Biochemist: An arginine held between antibody glutamates stands out at this site on RelE, the mRNA-degrading endonuclease of the RelBE toxin-antitoxin system.

The target is: MTEGEPYELVLTPPATRALRDKLPEPVAVAVIEFLTTALIGNPQRVGKALRDDLAGIWSARRGTYRVLYRINEAQREVVVLRIEHRRDVYRPF

The starting antibody Fv is: VH: EVQLVQSGAEVKKPGSSVKVSCKASGYTFTDDIIHWVRQAPGQGLEWIGEIDFLFDLTNYNQKFKDRATLTVDKSTSTAYMELSSLRSEDTAVYYCAREGEDPNGYTYLDIWGQGTLVTVSS VL: DIQMTQSPSSVSASVGDRVTITCKASQGIIGALAWYQQKPGKSPKLLIYAGNNLYSGVPSRFSDSGSGTDFTLTISSLQPEDFATYFCQQSYSDSWTFGGGTKVEIK

Predicted starting complex, target first:
Amino acid sequence: MTEGEPYELVLTPPATRALRDKLPEPVAVAVIEFLTTALIGNPQRVGKALRDDLAGIWSARRGTYRVLYRINEAQREVVVLRIEHRRDVYRPF
Amino acid sequence: EVQLVQSGAEVKKPGSSVKVSCKASGYTFTDDIIHWVRQAPGQGLEWIGEIDFLFDLTNYNQKFKDRATLTVDKSTSTAYMELSSLRSEDTAVYYCAREGEDPNGYTYLDIWGQGTLVTVSS
Amino acid sequence: DIQMTQSPSSVSASVGDRVTITCKASQGIIGALAWYQQKPGKSPKLLIYAGNNLYSGVPSRFSDSGSGTDFTLTISSLQPEDFATYFCQQSYSDSWTFGGGTKVEIK
Repeated sequence: MTEGEPYELVLTPPATRALRDKLPEPVAVAVIEFLTTALIGNPQRVGKALRDDLAGIWSARRGTYRVLYRINEAQREVVVLRIEHRRDVYRPF
Repeated sequence: EVQLVQSGAEVKKPGSSVKVSCKASGYTFTDDIIHWVRQAPGQGLEWIGEIDFLFDLTNYNQKFKDRATLTVDKSTSTAYMELSSLRSEDTAVYYCAREGEDPNGYTYLDIWGQGTLVTVSS
Repeated sequence: DIQMTQSPSSVSASVGDRVTITCKASQGIIGALAWYQQKPGKSPKLLIYAGNNLYSGVPSRFSDSGSGTDFTLTISSLQPEDFATYFCQQSYSDSWTFGGGTKVEIK
């Protein structure tokens, strides 16, 4: 078996609120599946590293929505920061 | 080669409808966002709307909201734009275009279809 | 809607000239601007997006400057293939809008 161990998934309060209250239901369902399968399996492959003001953050896409996250290799975890429409998600933190 | 291939030119009478197709070639639509833009003869570009291929979510220019319908057929990787209640001022070239992805989230139209001339003559 | 005002509407220039095209947004768009080139009978082609980011295959003689509401496309040394119409486009709001276009013609 040559596959790496899955990462631990950590949701910040904004990400949890988005999944619970903000996203259209079909989007929330698709994002939950993505977070718990593909994202924790290979976060470097399923997203793109951001640049400039957002350096150190990664973005993965589901249609017009984006999942912003950090990869903490020391703790082997993926920390989900924001889940929003692409127009809104890239604002400064 | 990645391309968007549109249906052929159409001549329509006022009051009728037209449906223009836009098919992916060289790849398969999965989560693309397809925009529709028109250009009347000798005029500039006018945005009609967009469709999210993954979720079938649409966003329309308010000007077209009551007459334009954007749809997708996932099994054929084809987007459609239907414009109803046609008038002579709807005579234009209609383009589909793919939304490009910038790592920092800025959006733009990186691949354009060849255009479909729709002529509405009274 | 955010109105995009492009000027000039046309410019006559010679090969080798520096050409400057301006685009003004009716409100701030935080650099969410793209530039397109269109030749007669052809689809538009992306040149520059999100400030001064050249799209793949676009020559370095094309550049963009500006911020907020005022943006400028510059062609540093005009080439024969650059005679075309240029459009700016904002993607900041939910409803995208284009400038009216600038036709660059041979003098």

How do they meet?

Structural biologist: All structures and binding changes here come from a computer model judging predicted interfaces, and none is measured. HC and LC mark the antibody's heavy and light chains, each numbered sequentially; residues without either label are the target's. Your arginine is Arg86, paired with HC Glu50 and HC Glu99. Other antibody carboxylates meet Lys48, Arg51, Arg61 and Arg87, while HC Phe55 lies against Val27 and Ala30.

Biochemist: What happens with HC aspartate 31 to isoleucine and HC isoleucine 33 to tyrosine, both in CDR-H1?

Structural biologist: That mutant ranks lower than the start. HC Asp31 normally forms a salt bridge with Arg61, and HC Ile33 rests against Gly63, Thr64 and Arg86. The mutant cannot be placed reliably, so lost charge pairing and crowding are only possible explanations.

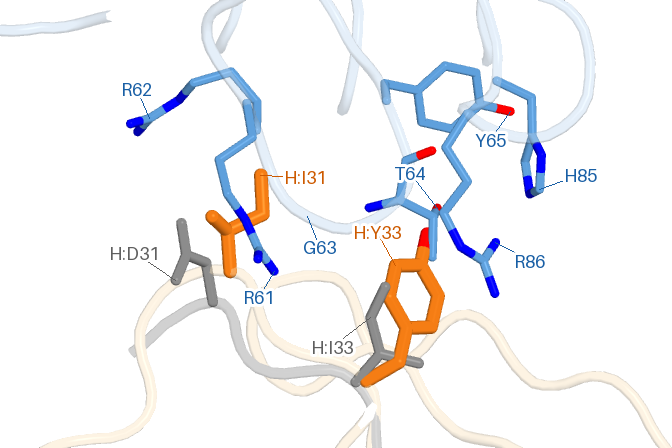
HC isoleucine 33 to tyrosine and aspartate 31 to isoleucine, overlaid on the earlier pose, with old side chains gray, new ones orange, and target residues including Arg61, Thr64 and Arg86 blue. Only one of the repeated predictions is pictured each time, with dashes for its possible hydrogen bonds; a bond that most other predictions lack is treated as absent in the text.

Biochemist: And in CDR-H3, HC glutamate 101 to aspartate with HC proline 103 to tyrosine?

Structural biologist: The pair is predicted to be beneficial and becomes the running best. The pose shifts, and the shorter HC Asp101 gives up salt bridges to Lys48 and Arg61. HC Tyr103 keeps proline's packing against Arg51 and adds a hydrogen bond to target Asp52, which may help offset that loss.

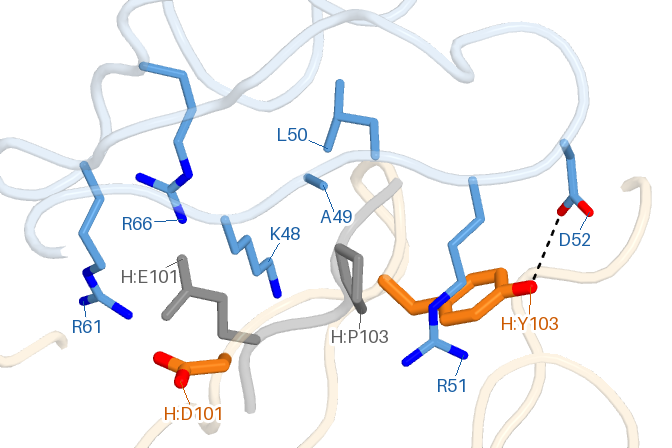
HC proline 103 to tyrosine and glutamate 101 to aspartate, with target Lys48, Arg51 and Asp52.

Biochemist: From there, HC glutamate 50 to phenylalanine in CDR-H2, with HC tyrosine 103 to glutamine?

Structural biologist: It ranks lower. In a shifted pose, HC Phe50 lies against Thr64 and Arg86 but cannot replace the salt bridge to Arg86. HC Gln103 only grazes Arg51 and lacks the bond to target Asp52. New contacts elsewhere apparently fail to compensate.

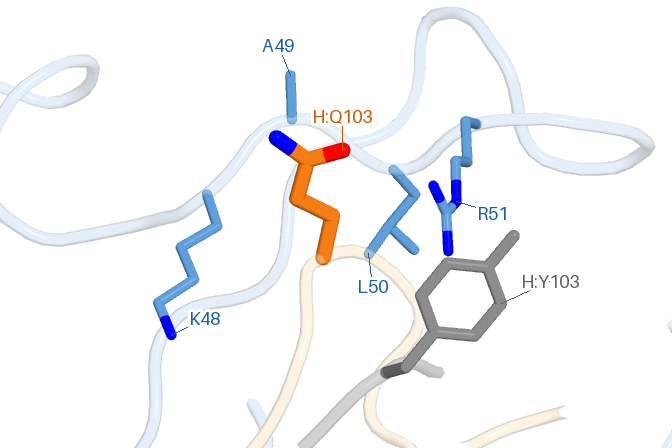
HC tyrosine 103 to glutamine near Leu50 and Arg51, with the old binder overlaid on the new pose.

Biochemist: Suppose HC tyrosine 103 to glutamine comes with HC glutamate 99 to histidine instead?

Structural biologist: That is predicted to be strongly deleterious. Histidine removes the CDR-H3 carboxylate that pairs with Arg86. No dependable pose emerges, but both glutamine mutants also take an acid from Arg86, so the glutamine's own effect is unresolved.

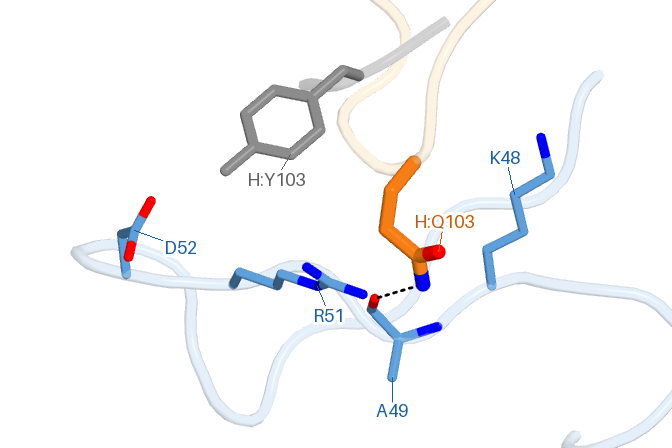
HC tyrosine 103 to glutamine, with target Arg51 and Asp52.

Biochemist: What about HC isoleucine 33 to histidine and HC glutamate 50 to tryptophan?

Structural biologist: This ranks far lower. The original residues supply packing against Thr64 and a salt bridge to Arg86. Rings may be too bulky here, though their placement is uncertain.

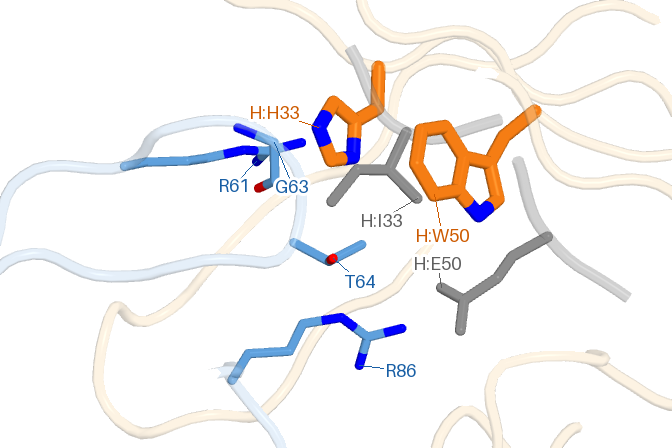
HC isoleucine 33 to histidine and glutamate 50 to tryptophan, beside Thr64 and Arg86.

Biochemist: And HC isoleucine 33 to arginine, with HC asparagine 104 to leucine in CDR-H3?

Structural biologist: The combination is predicted to be severely damaging. Leucine's side chain cannot reproduce asparagine's hydrogen bond to the Arg51 backbone, and arginine brings positive charge toward a basic surface where isoleucine meets Thor64. Without a trustworthy pose, both explanations remain inferences.

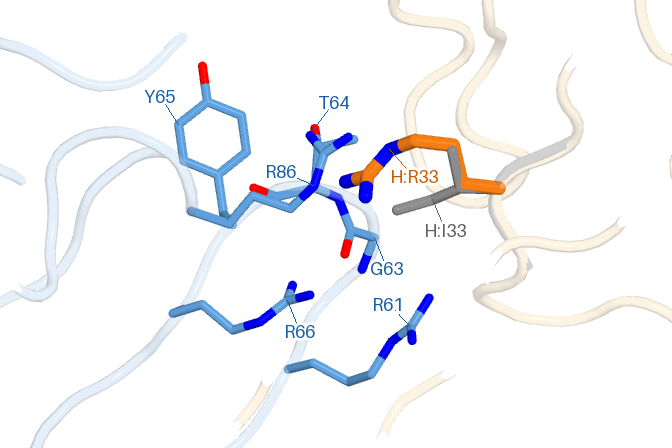
HC isoleucine 33 to arginine, overlaid on the earlier pose near Arg61, Thor64 and Arg86.

Biochemist: How about HC aspartate 32 to tyrosine, HC phenylalanine 55 to serine and HC tyrosine 103 to asparagine?

Structural biologist: Together they rank far lower. HC Asp32 only brushes Arg61, but HC Phe55 in CDR-H2 covers Pro26, Val27, Ala30, Arg62 and Gly63, and HC Tyr103 leans on Arg51. Small polar replacements probably sacrifice that packing, although the new arrangement is unresolved.

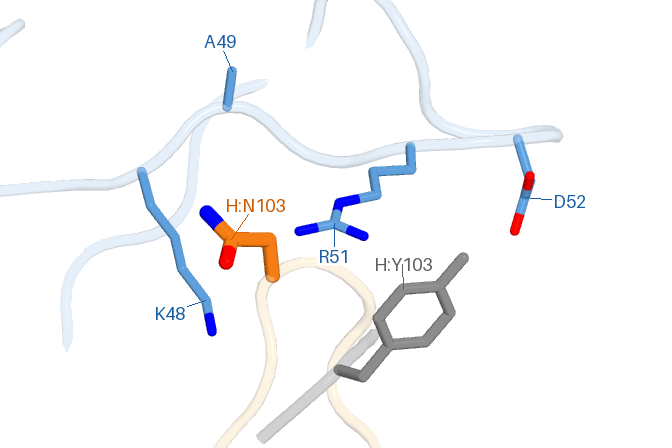
HC tyrosine 103 to asparagine, overlaid on the earlier pose near target Arg51 and Asp52.

Biochemist: What of HC leucine 57 to arginine in CDR-H2, plus HC asparagine 104 to methionine?

Structural biologist: They are predicted to be deleterious. As the pose moves, HC position 57 exchanges glancing contact with Val27 and Tyr65 for packing against Pro24. Methionine reaches target Leu54 but forfeits the hydrogen bond to the Arg51 backbone, perhaps a poor trade.

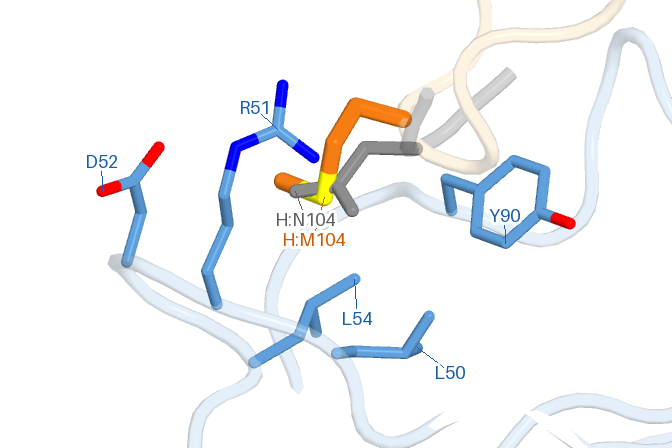
HC asparagine 104 to methionine, with target Arg51 and Leu54.

Biochemist: And HC aspartate 56 to glycine in CDR-H2, with LC isoleucine 30 to leucine in CDR-L1?

Structural biologist: This mutant ranks higher and becomes the running best. Neither position touches the target consistently, before or after, so their contacts don't explain it. The pose shifts, adding packing of HC Asp31 against Arg61 and HC Glu99 against Arg86, which suggests an indirect effect.

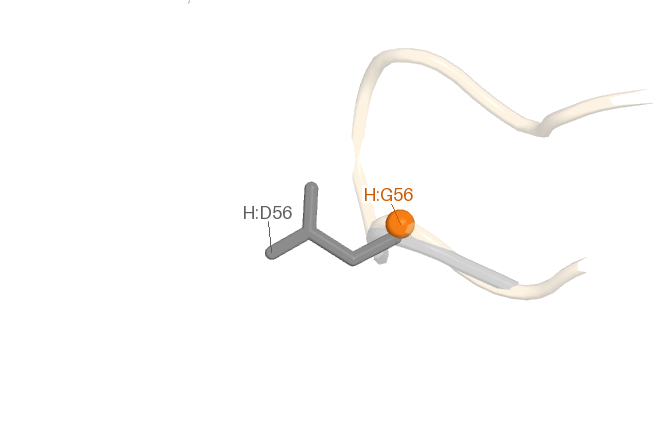
HC aspartate 56 to glycine, with no target residue near enough to show.

Biochemist: What do HC isoleucine 33 to valine, HC tyrosine 103 to arginine and HC glycine 105 to leucine do?

Structural biologist: They are predicted to be strongly damaging. The smaller valine keeps Thr64 but loses Gly63 and Arg86. HC Arg103 gives up packing against Arg51, possibly through repulsion, and HC Leu105 merely skims Tyr90, much as glycine does. The salt bridge from HC Asp31 to Arg61 also disappears.

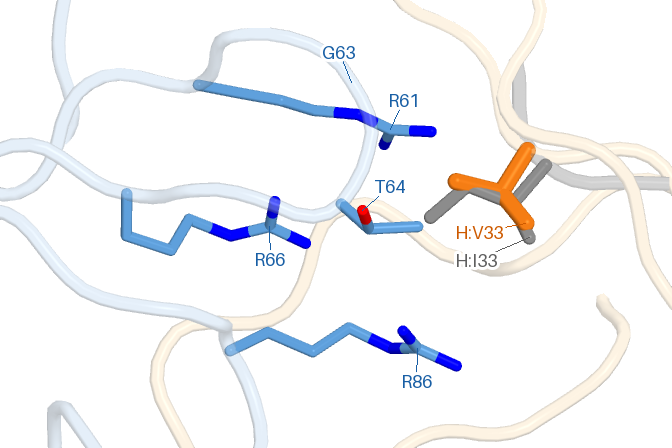
HC isoleucine 33 to valine, with Gly63, Thr64 and Arg86.

Biochemist: And HC isoleucine 33 to threonine with HC leucine 57 to alanine?

Structural biologist: That ranks far lower. Threonine likewise retains only Thr64, while alanine loses leucine's faint contacts. HC Asp31 loses its salt bridge, and HC Asp52 its bond to the Thr64 backbone, so isoleucine may help seat the polar groups around it.

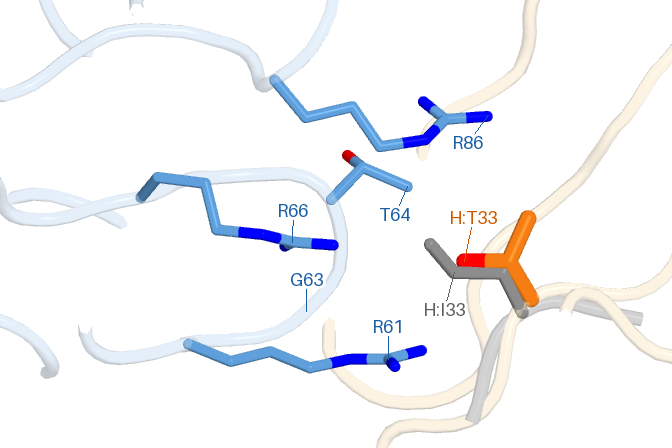
HC isoleucine 33 to threonine, with Gly63, Thr64 and Arg86.

Biochemist: How do HC aspartate 101 to glutamate, HC glycine 105 to leucine and LC glycine 31 to lysine fare?

Structural biologist: They are predicted to be advantageous, and all enter the running best. The restored HC Glu101 pairs with Lys48 and Arg66, where aspartate pairs with Arg61. HC Leu105 now nestles against target Leu50, Leu54, Ser59 and Val89, a largely nonpolar patch that glycine leaves uncovered. LC Lys31 makes no lasting contact.

HC Tyr103 gains packing against Lys48 and a backbone hydrogen bond with Arg51, while HC Asp102 lets go of Arg66 and Tyr90. Burying leucine plausibly helps, but it misses this patch in the earlier mutant, so its value seems to depend on its neighbours.

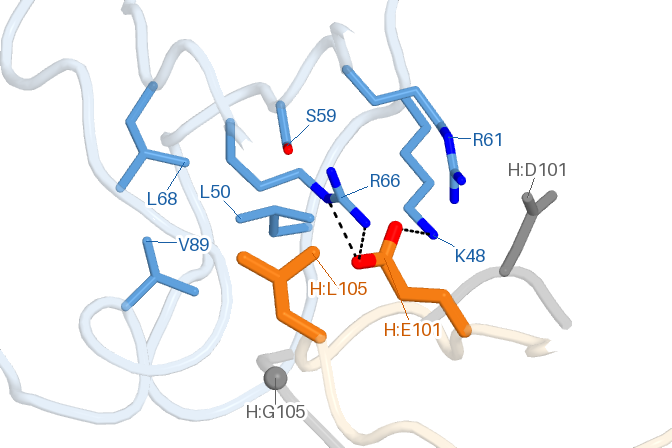
HC glycine 105 to leucine and aspartate 101 to glutamate, with Lys48, Leu50, Arg66 and Val89.

Biochemist: Within CDR-H3, what about HC tyrosine 103 to glutamate and HC threonine 107 to tyrosine?

Structural biologist: The mutant ranks far lower. Glutamate loses the packing against Lys48 but holds Arg51 and adds a salt bridge to it. HC Tyr107 engages Arg86, where threonine only brushes Arg87, and LC Ser91 loses its bond to Arg87. These mixed changes don't readily explain so large a drop.

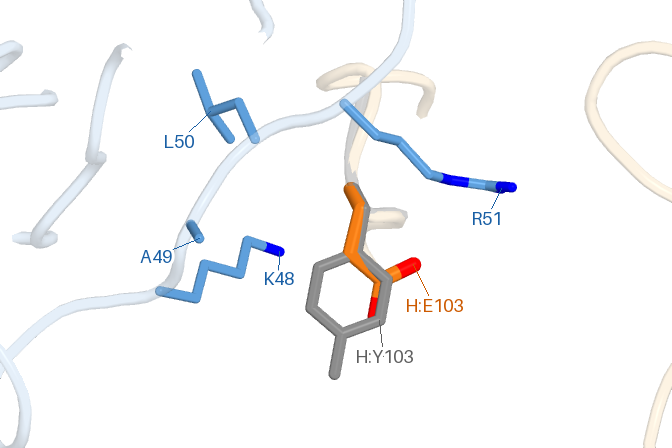
HC tyrosine 103 to glutamate, with Lys48 and Arg51.

Biochemist: And HC isoleucine 33 to valine with LC serine 91 to glycine, in CDR-L3?

Structural biologist: That is predicted to be deleterious. Valine again falls short of Gly63 and Arg86. LC Gly91 lacks serine's backbone hydrogen bond to Arg87, and LC Trp96 leaves that arginine as LC Asp94 moves against it. Either mutation could be responsible.

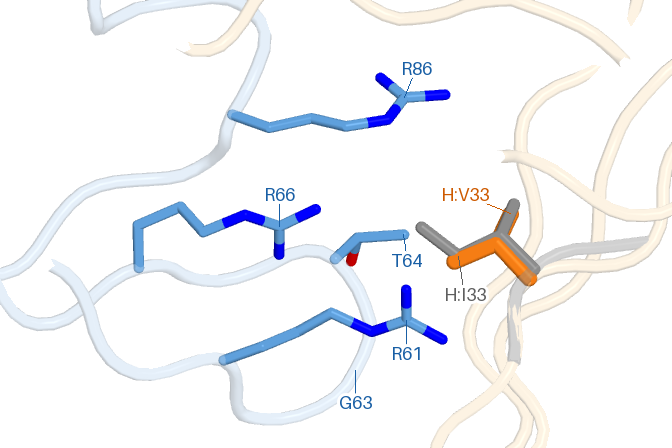
HC isoleucine 33 to valine, beside Gly63, Thr64 and Arg86.

Biochemist: What follows from HC aspartate 31 to glutamate and HC aspartate 52 to asparagine?

Structural biologist: The pair is predicted to be severely damaging. The longer HC Glu31 moves its salt bridge from Arg61 to Arg62. HC Asn52 still lies against Gly63 and Thr64 but loses the hydrogen bonds to Thr64's side chain and backbone. Exact geometry seems to matter even between similar residues.

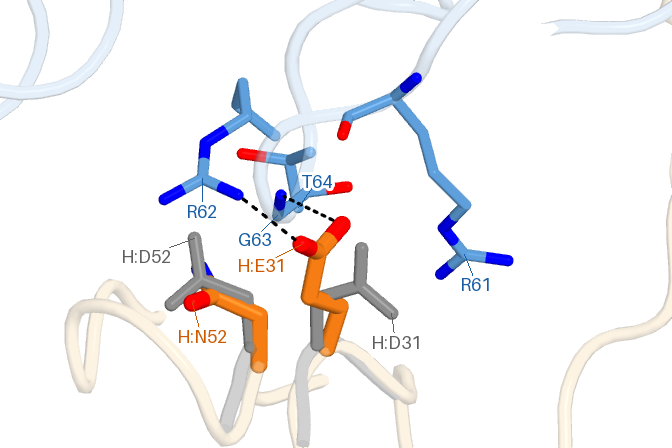
HC aspartate 31 to glutamate and aspartate 52 to asparagine, with Arg61 through Thr64.

Biochemist: And HC phenylalanine 55 to arginine alongside LC serine 91 to lysine?

Structural biologist: It ranks far lower. HC Arg55 abandons Pro26, Val27 and Ala30 and sits close to Arg62, probably repelling it. LC Lys91 bonds to Tyr90 instead of Arg87. The pose shifts, bringing new CDR-H3 contacts but separating HC Asp31 from Arg61.

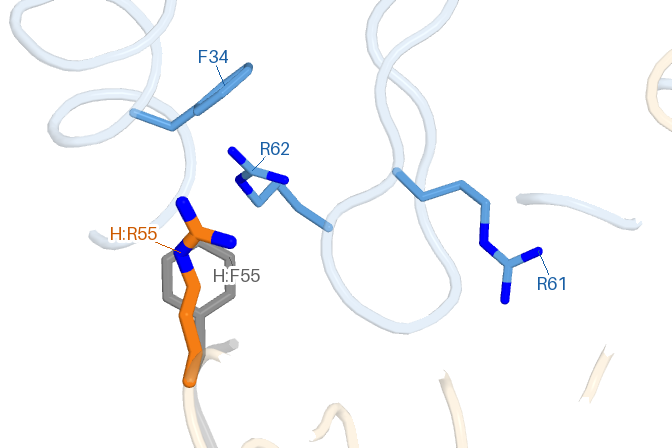
HC phenylalanine 55 to arginine near Phe34, Arg61 and Arg62, with the old binder overlaid on the new pose.

Biochemist: What about HC phenylalanine 55 to leucine with HC tyrosine 103 to aspartate?

Structural biologist: This is predicted to be damaging. Leucine keeps Val27 and Ala30 but misses Pro26, Arg62 and Gly63, and HC Asp52 loses its bonds to Thr64. HC Asp103 retains Arg51 and forms a salt bridge with Lys48, apparently without making up the difference.

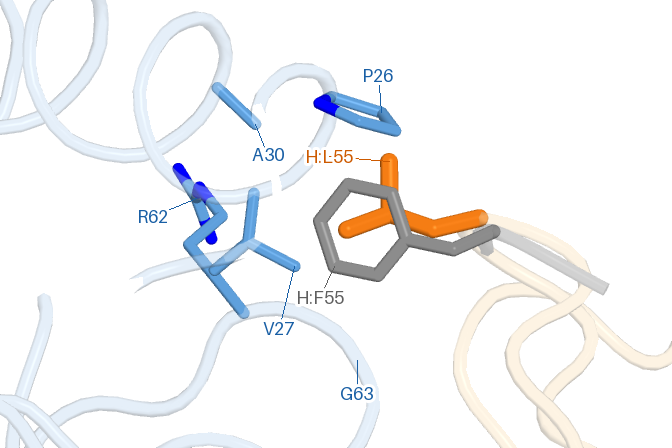
HC phenylalanine 55 to leucine, with Pro26, Val27, Ala30 and Arg62.

Biochemist: And HC glutamate 101 to aspartate with HC threonine 107 to serine?

Structural biologist: That mutant ranks far lower. Aspartate keeps Lys48 but swaps Arg66 for Arg61, while serine grazes Arg86 and Tyr90 instead of Arg87. Despite gains elsewhere, HC Asp31 loses its packing and backbone bond with Arg61, and HC Ile33 leaves Arg86. The cost may lie in that rearrangement.

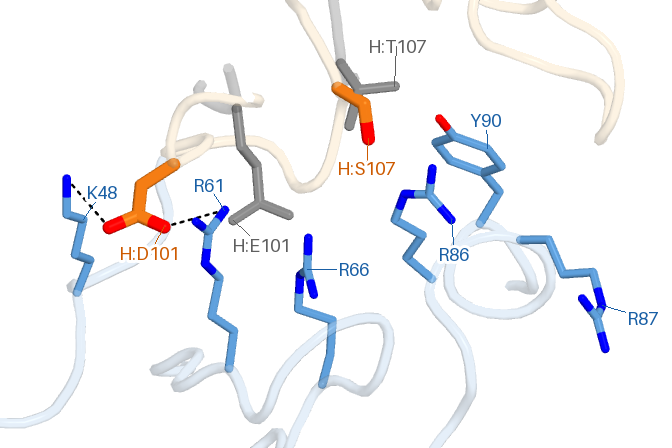
HC glutamate 101 to aspartate and threonine 107 to serine, with Lys48, Arg61, Arg66 and Arg86.

Biochemist: Which design is best overall?

Structural biologist: The one carrying HC aspartate 56 to glycine, proline 103 to tyrosine and glycine 105 to leucine, plus LC isoleucine 30 to leucine and glycine 31 to lysine. It ranks far higher than the start, and its interface is predicted with confidence.

Its sequence is: VH: EVQLVQSGAEVKKPGSSVKVSCKASGYTFTDDIIHWVRQAPGQGLEWIGEIDFLFGLTNYNQKFKDRATLTVDKSTSTAYMELSSLRSEDTAVYYCAREGEDYNLYTYLDIWGQGTLVTVSS VL: DIQMTQSPSSVSASVGDRVTITCKASQGILKALAWYQQKPGKSPKLLIYAGNNLYSGVPSRFSDSGSGTDFTLTISSLQPEDFATYFCQQSYSDSWTFGGGTKVEIK

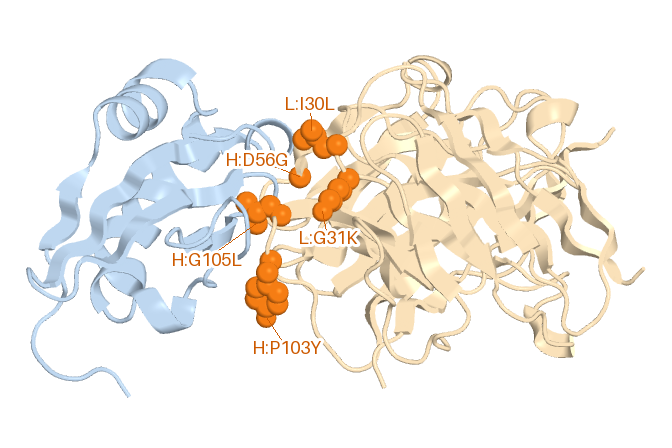
The whole final complex, with the target pale blue, the binder pale orange and side chains differing from the start as orange spheres.

Biochemist: So what does this target want from a binder?

Structural biologist: The predictions favor precisely placed acids: HC Asp31 at Arg61, HC Glu50 and HC Glu99 at Arg86, HC Glu101 at Lys48 and Arg66, and HC Asp52 hydrogen-bonded to Thor64. For packing, they favor HC Ile33 against Gly63, Thor64 and Arg86, the broad ring of HC Phe55 on the helix around Val27, HC Tyr103 along Arg51, and HC Leu105 in the patch by Leu50. HC Asn104 and LC Ser91 add hydrogen bonds to Arg51 and Arg87, respectively.

They argue against arginine at HC positions 33, 55 or 103, resizing HC Ile33, shrinking the aromatic rings, or taking acids from Arg86. Even on this basic surface, an extra salt bridge does not ensure a higher rank. Because the mutations come in groups, each single-position preference remains an inference.